The target is a PKD/chitinase domain-containing protein from Chloroflexota, possibly a single domain of it: MPNGDKFGIGDEVKVIIRVSDPDGVKLFKWGVFTQNNVAVEGGDRNCGNATECGIDEEFEAVLEGTFQVGVEAEDANGKRTIETKQIYVG

The starting binder is a nanobody: EVQLVESGGGLVQAGGSLRLSCAASGRNFSLYNMGWFRQAPGKERTFVARIDSFGDTPYYADSVKGRFTISRDNAKNTVYLQMNSLKPEDTAIYYCAAWGWFSSEGFADYWGQGTQVTVSS

Here is the predicted structure of the unmutated complex.
Amino acid sequence: MPNGDKFGIGDEVKVIIRVSDPDGVKLFKWGVFTQNNVAVEGGDRNCGNATECGIDEEFEAVLEGTFQVGVEAEDANGKRTIETKQIYVG
Amino acid sequence: EVQLVESGGGLVQAGGSLRLSCAASGRNFSLYNMGWFRQAPGKERTFVARIDSFGDTPYYADSVKGRFTISRDNAKNTVYLQMNSLKPEDTAIYYCAAWGWFSSEGFADYWGQGTQVTVSS
Repeated sequence: MPNGDKFGIGDEVKVIIRVSDPDGVKLFKWGVFTQNNVAVEGGDRNCGNATECGIDEEFEAVLEGTFQVGVEAEDANGKRTIETKQIYVG
Repeated sequence: EVQLVESGGGLVQAGGSLRLSCAASGRNFSLYNMGWFRQAPGKERTFVARIDSFGDTPYYADSVKGRFTISRDNAKNTVYLQMNSLKPEDTAIYYCAAWGWFSSEGFADYWGQGTQVTVSS
């Protein structure tokens, strides 16, 4: 899990993503956006249909405000799911 | 911020082809959904094509399906619209658009200034 939902400027924000699907995970993409939908961080991972897949990433919090974080994944059968979360940097 | 600059418009005879380009500035181009809209004189801006950031999946308005192809090159921060078999009704200002994952339905976050396409009979 990241360092919770609240951070200060200069904090290290850890992004820990774990995706699992018994049919296999094809790929996932993640992104961090400002309230005005400006992308500030993100990435993707080709999971090769592994049943479990993930990343451990980090970035420095350099902007104040509320941010929306999303993860979208596609399994081996083409089923797409999305999970979202809001974080605050103050 | 994202800034979008279209190019490639012009005058072409019916049946001809044009390729539009949209150069994007800013970070994280690959995270944005990209698209093209057009506005004919006296009409509202309408959807032409979009290419989602996830899976690079294209979607087209029925009026252009089979004739237009959208593509993107994330390394060059560019989205393209290949327009074949052009018809006079394709005459319009074509706008490049971009949006993040959390945009309101039917709303693009960023727009270019547009490029004129004129198709003569």

Numbering is sequential along each chain. The site spans target strands carrying Leu27, Lys29, Phe33, Gly70, Glu72, Arg80 and Ile82, plus the loop from Asn36 to Ala39. The binder approaches with CDR1 (including Asn28, Leu31 and Tyr32), CDR2 (Phe54) and CDR3 (Trp101 and Phe102). All structures and binding outcomes here are computed, not measured. Each variant is compared with the parent sequence, the best design up to that point.

Is Ser30Glu with Gly100Pro predicted to give a stronger binder, a weaker binder or no change?

Result: A stronger binder in the model, and both substitutions carry forward. Glycine in CDR3 only grazes target Phe33 and Asn37, whereas proline packs against both and may stiffen the loop. Glu30 keeps the backbone hydrogen bond to target Lys29, and binder Leu31 and Tyr32 now reach target Phe33. Neither substitution can be credited alone.

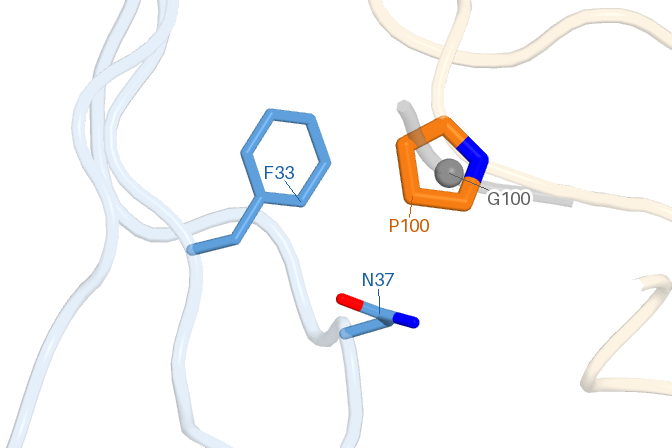
Gly100Pro beside target Phe33 and Asn37, with the old side chain gray, the new one orange and target residues blue. Dashes in these pictures mark polar contacts in a single prediction; the discussion ignores those that don't recur across predictions.

Is predicted binding better after Ser53Gly and Tyr110Leu, or not?

Result: Not better; about unchanged, so the parent stays. Ser53 in CDR2 has little contact to lose. Leu110 in CDR3 gives up tyrosine's hydrogen bond to the target Asn36 backbone and most of its packing on Asn37, suggesting that these are dispensable.

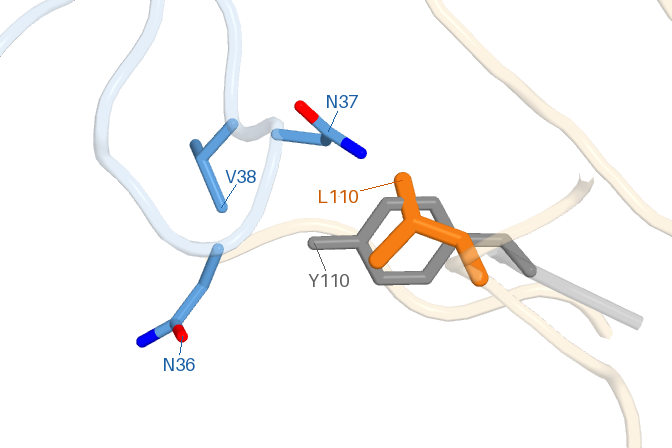
Tyr110Leu beside target Asn36, Asn37 and Val38.

What is the net effect on binding of Glu30Trp with Asp109Ser?

Result: No net effect is predicted, and neither is kept. The binder's new tryptophan spreads over target Lys29 and Gly42 to Asp44, while Ser109 in CDR3 preserves the hydrogen bond to target Asn37. Binder Leu31 loses target Phe33, which may offset the added packing.

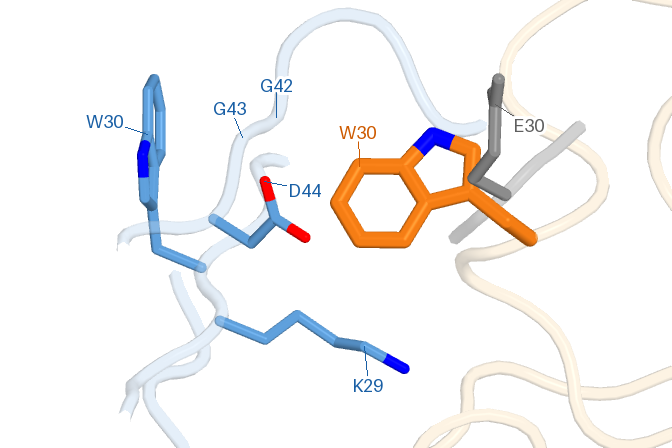
Glu30Trp beside target Lys29, Gly42, Gly43 and Asp44.

Is Glu30Asp with Leu31Tyr a gain-of-affinity pair?

Result: No, predicted affinity falls sharply, and no reliable complex emerges. In the parent, Leu31 nestles among target Lys29, Phe33, Ala39 and Gly42. Tyrosine may be too large there, though Asp30 could contribute.

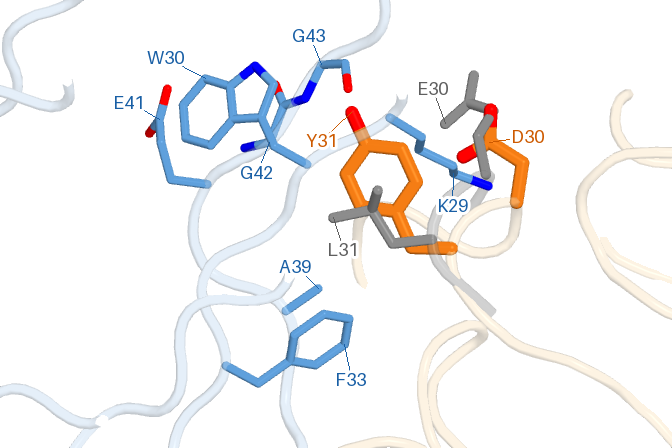
Leu31Tyr and Glu30Asp near target Lys29, Phe33, Ala39 and Gly42.

Which word fits binding after Ser53Glu and Phe102Leu: stronger or weaker?

Result: Much weaker by prediction, with no dependable binding position. The Phe102 ring covers target Phe33, Gln68, Gly70, Ile82 and Thr84, a patch leucine may fill poorly. Glu53 also adds length and charge where serine sits near target Lys29.

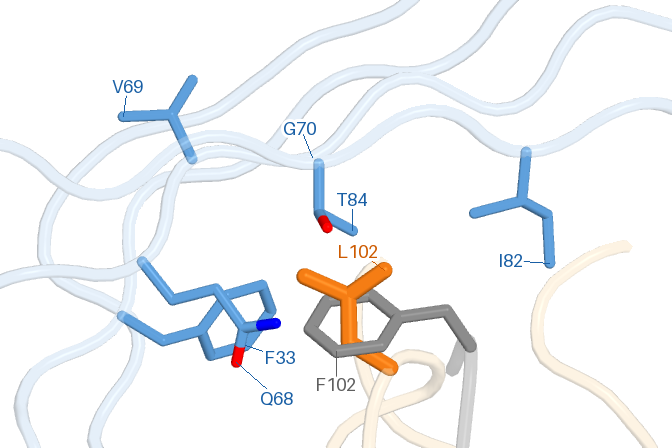
Phe102Leu near target Phe33, Gln68, Gly70, Ile82 and Thr84.

Where do Asn28Ser, Leu31Met and Pro100Asp together belong: stronger binder, weaker binder or no change?

Result: A far weaker predicted binder, which cannot be placed with confidence. The substitutions disturb Asn28's hydrogen bond to the target Ala39 backbone and the packing of Leu31 and Pro100 on target Phe33. A charge beside that ring is plausibly costly, but the effects cannot be separated.

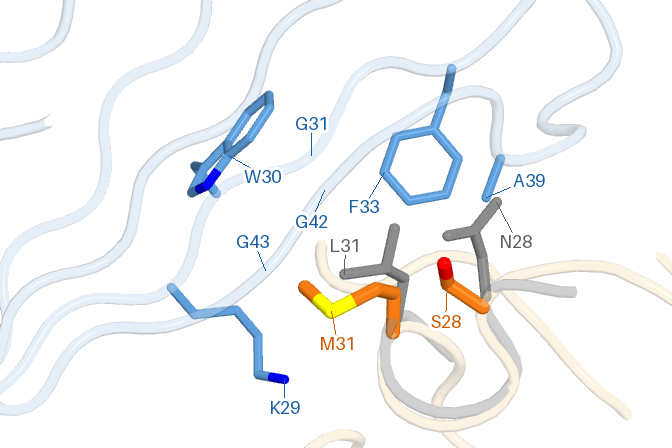
Leu31Met and Asn28Ser, laid onto the parent's pose, near target Lys29, Phe33 and Ala39.

Do Pro100Ala and Trp101Phe make binding better, or not?

Result: Not better; the prediction is about level, and the parent stays. Alanine still packs against target Phe33 and Asn37. Phenylalanine covers the same strand residues as tryptophan but lacks its hydrogen bond to target Glu72, so the ring probably matters more than that bond.

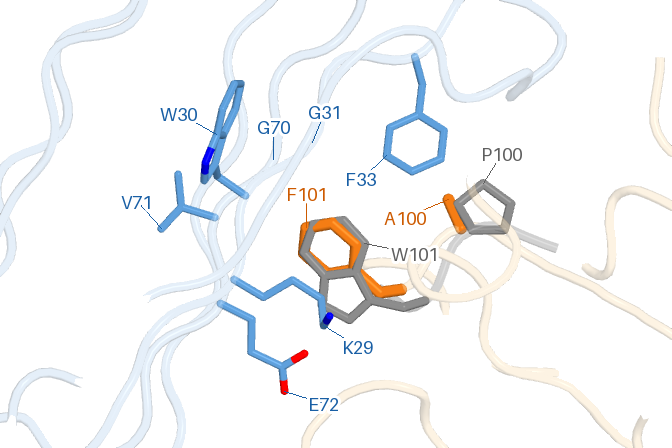
Trp101Phe and Pro100Ala near target Gly31, Phe33, Gly70 and Glu72.

What is the net effect of altering the parent with Phe54Tyr, Trp101Gly and Tyr110Glu?

Result: A large predicted loss, leaving no credible docked structure. Glycine removes the whole ring that lies between target Phe33 and Glu72, a likely cause. The hydroxyl at binder position 54 and the charge at 110 may add to it.

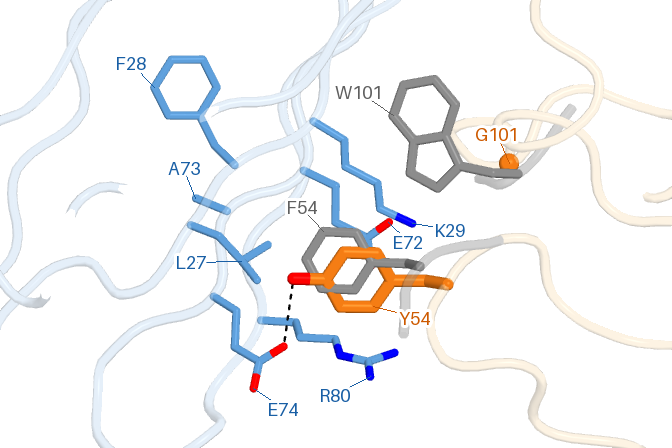
Phe54Tyr and Trp101Gly near target Leu27, Lys29, Glu72 and Arg80.

Does Glu30Tyr with Ser53Tyr bring a gain of affinity?

Result: No, modelled affinity drops steeply and the binder's placement is uncertain. Position 30 has already tolerated tryptophan, so suspicion falls on Tyr53, which may crowd target Lys29.

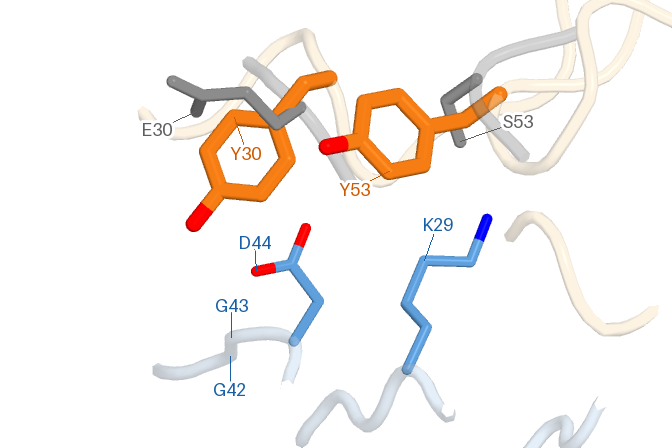
Glu30Tyr and Ser53Tyr near target Lys29 and Gly42 to Asp44.

Pick the word for binding with Leu31Gly and Tyr32Asp: stronger or weaker?

Result: Far weaker in the model, without a trustworthy complex. Both original side chains pack against target Phe33 and Ala39, and Tyr32 hydrogen-bonds to the target backbone at Asn37 and Ala39. Replacing them probably strips CDR1 of its main grip.

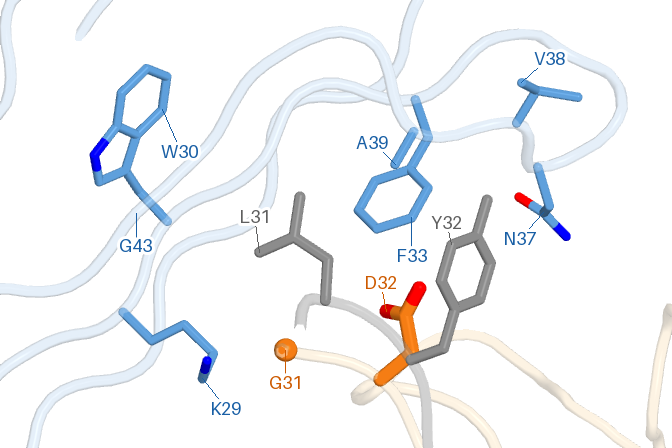
Leu31Gly and Tyr32Asp, laid onto the parent's pose, near target Phe33, Asn37 and Ala39.

Sort Phe54Tyr with Phe102Ile into a bin: stronger binder, weaker binder or no change?

Result: A weaker predicted binder. Tyr54 hydrogen-bonds to target Glu72 but loses packing there and on Leu27 and Glu74, while Ile102 no longer reaches target Thr84. New salt bridges from binder Asp52 and Asp56 to target Arg80 apparently fail to compensate.

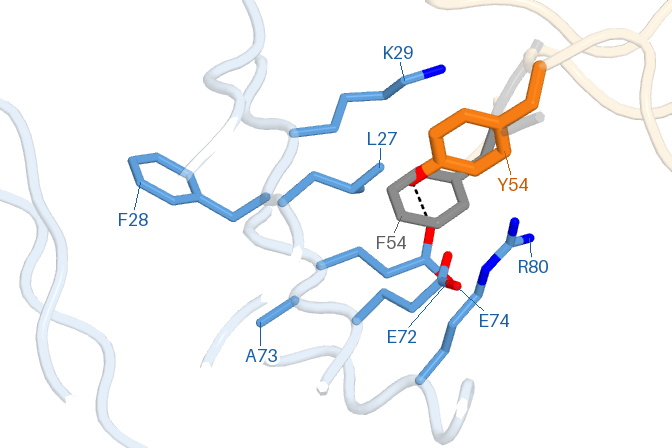
Phe54Tyr near target Leu27, Lys29, Glu72, Glu74 and Arg80.

Is binding better after Asn28Ser and Ser53Glu, or not?

Result: Not. It is predicted to be much worse, with no convincing placement. Serine may fall short of target Ala39, and glutamate may fit badly beside target Lys29. Both have appeared in earlier losses, but never alone.

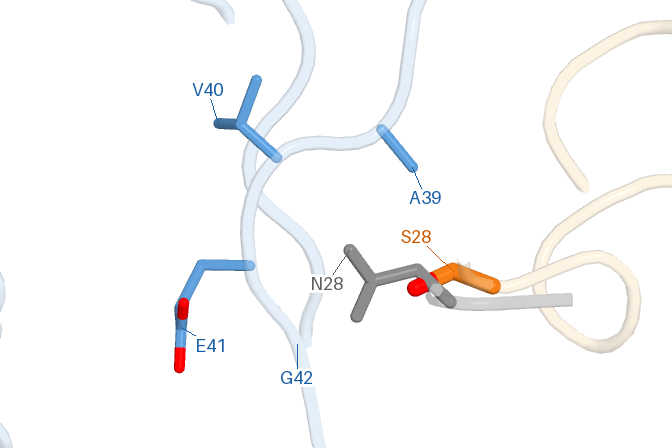
Asn28Ser near target Ala39 to Gly42.

What net effect do Asn28Phe and Tyr110Phe have on binding?

Result: A net gain is predicted, and both join the parent sequence. Each trades a hydrogen bond to the target backbone for wider packing: Phe28 lies along target Ala39 to Gly42, and Phe110 against target Asn37 and Val38. These surfaces seem to suit nonpolar rings, though each one's share is unknown.

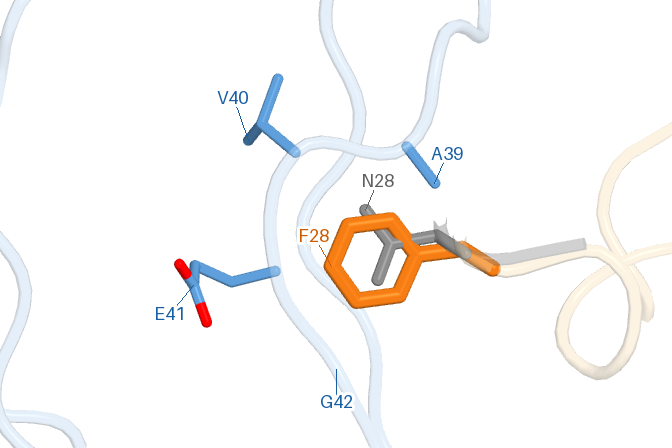
Asn28Phe beside target Ala39, Val40, Glu41 and Gly42.

Are Phe54Leu and Trp101Tyr together gain-of-affinity substitutions?

Result: No, they greatly reduce predicted affinity. Leu54 loses target Phe28, Ala73 and Glu74, and a backbone hydrogen bond to Arg80. Tyr101 swaps the bond to target Glu72 for bonds to the backbone of Gly31 and Gly70. The smaller footprint at 54, or a partly buried hydroxyl at 101, could be responsible.

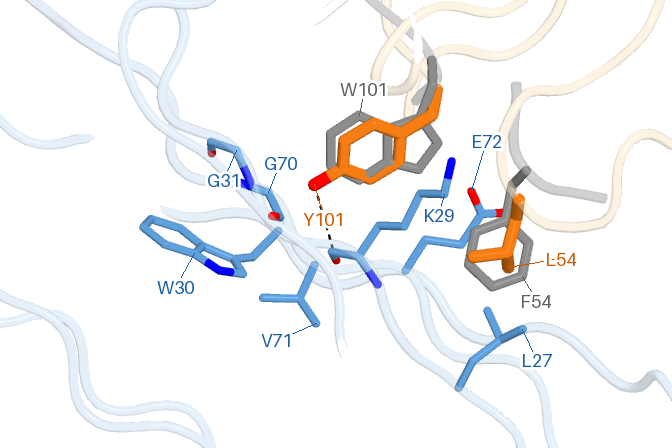
Trp101Tyr and Phe54Leu near target Leu27, Lys29, Gly31, Gly70 and Glu72.

Choose a word for the Leu31Ile, Ser53Gln variant's binding: stronger or weaker?

Result: Much weaker, as computed. Gln53 adds hydrogen bonds to target Lys29 and Glu72, but Ile31 leaves Lys29 and binder Trp101 loses target Lys29 and Gly31. The altered shapes may disturb central packing, though the contacts hardly explain so large a drop.

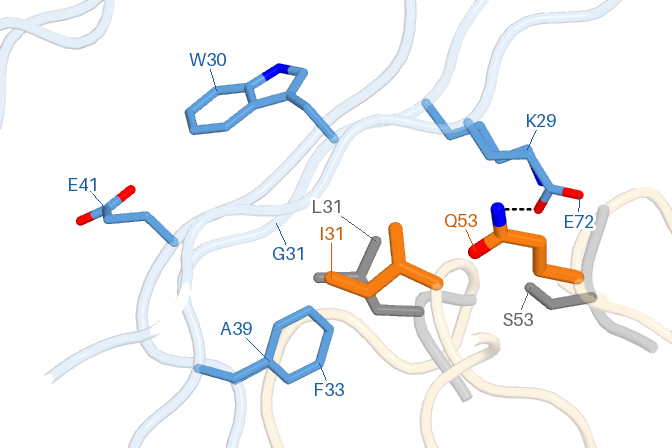
Leu31Ile and Ser53Gln near target Lys29, Phe33, Ala39 and Glu72.

Which bin takes Glu30Tyr, Ser53Asp and Trp101Phe together: stronger binder, weaker binder or no change?

Result: A stronger predicted binder, and all three carry forward. Tyr30 packs on target Lys29 and hydrogen-bonds to the Gly43 backbone. Asp53 forms a salt bridge with Lys29 despite the like charge of target Glu72 nearby; its shortness may help where longer residues fare badly. Phe101 leaves target Lys29 to Gly31 and reaches Ile82. Binder Asp52 and Asp56 pair with target Arg80, but they do so in weaker variants too, and no single change can claim the gain.

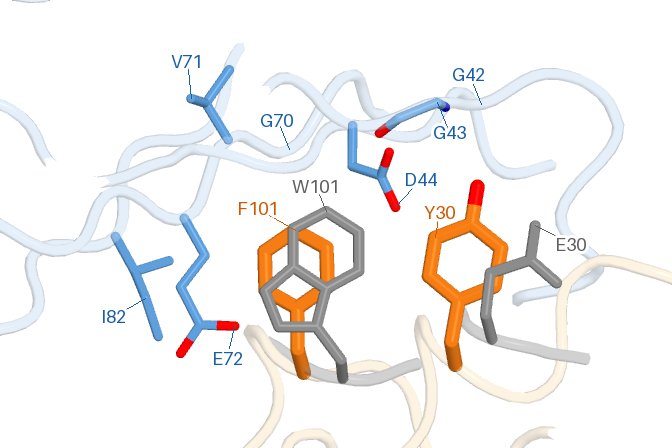
Trp101Phe and Glu30Tyr near target Gly43, Gly70, Glu72 and Ile82.

Is binding better with Phe28Trp, Tyr30Phe and Phe101Ile, or not?

Result: Not. The prediction is worse, so the parent stays. Trp28 keeps its packing and adds a hydrogen bond to the target Ala39 backbone, while Phe30 loses the one to target Gly43. Ile101 only brushes target Glu72 and Ile82, making the missing ring the likeliest cause.

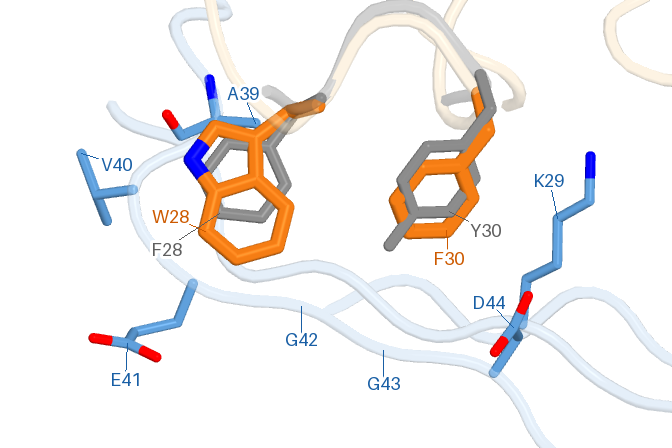
Phe28Trp and Tyr30Phe near target Lys29 and Ala39 to Gly43.

The best design carries Asn28Phe, Ser30Tyr, Ser53Asp, Gly100Pro, Trp101Phe and Tyr110Phe. It has a confidently modelled interface and is predicted to bind far better than the start: EVQLVESGGGLVQAGGSLRLSCAASGRFFYLYNMGWFRQAPGKERTFVARIDDFGDTPYYADSVKGRFTISRDNAKNTVYLQMNSLKPEDTAIYYCAAWPFFSSEGFADFWGQGTQVTVSS

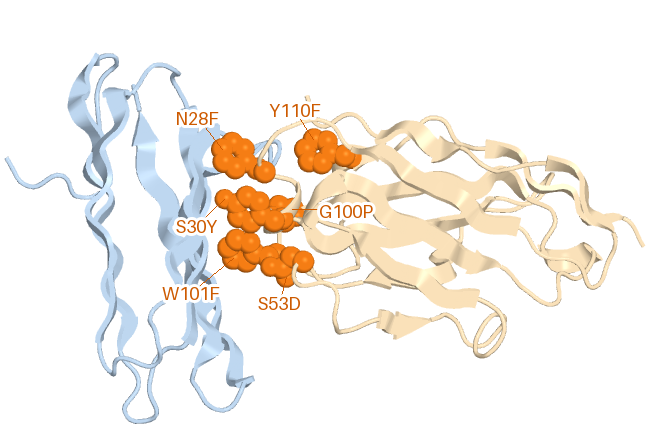
The final complex, with the target pale blue, the binder pale orange and side chains that differ from the start as orange spheres.

The predictions favor a binder that surrounds target Phe33 with close packing: Leu31, Tyr32, proline or alanine at 100, phenylalanine or tryptophan at 101, and Phe102. Binder Phe54 covers target Leu27, Lys29, Glu72 and Arg80. At the edges, they favor Phe28 along target Ala39 to Gly42, Tyr30 reaching target Gly43, and Phe110 on target Asn37 and Val38, although positions 30 and 110 tolerate some variety. Short acidic side chains at binder positions 52, 53 and 56 complement target Lys29 and Arg80.

The predictions disfavor replacing Leu31, removing the ring at binder position 54, 101 or 102, adding a hydroxyl at 54 or 101, and putting a long or bulky residue at 53. Extra hydrogen bonds do not appear to make up for lost central packing. Because every variant combines substitutions, these preferences remain inferences.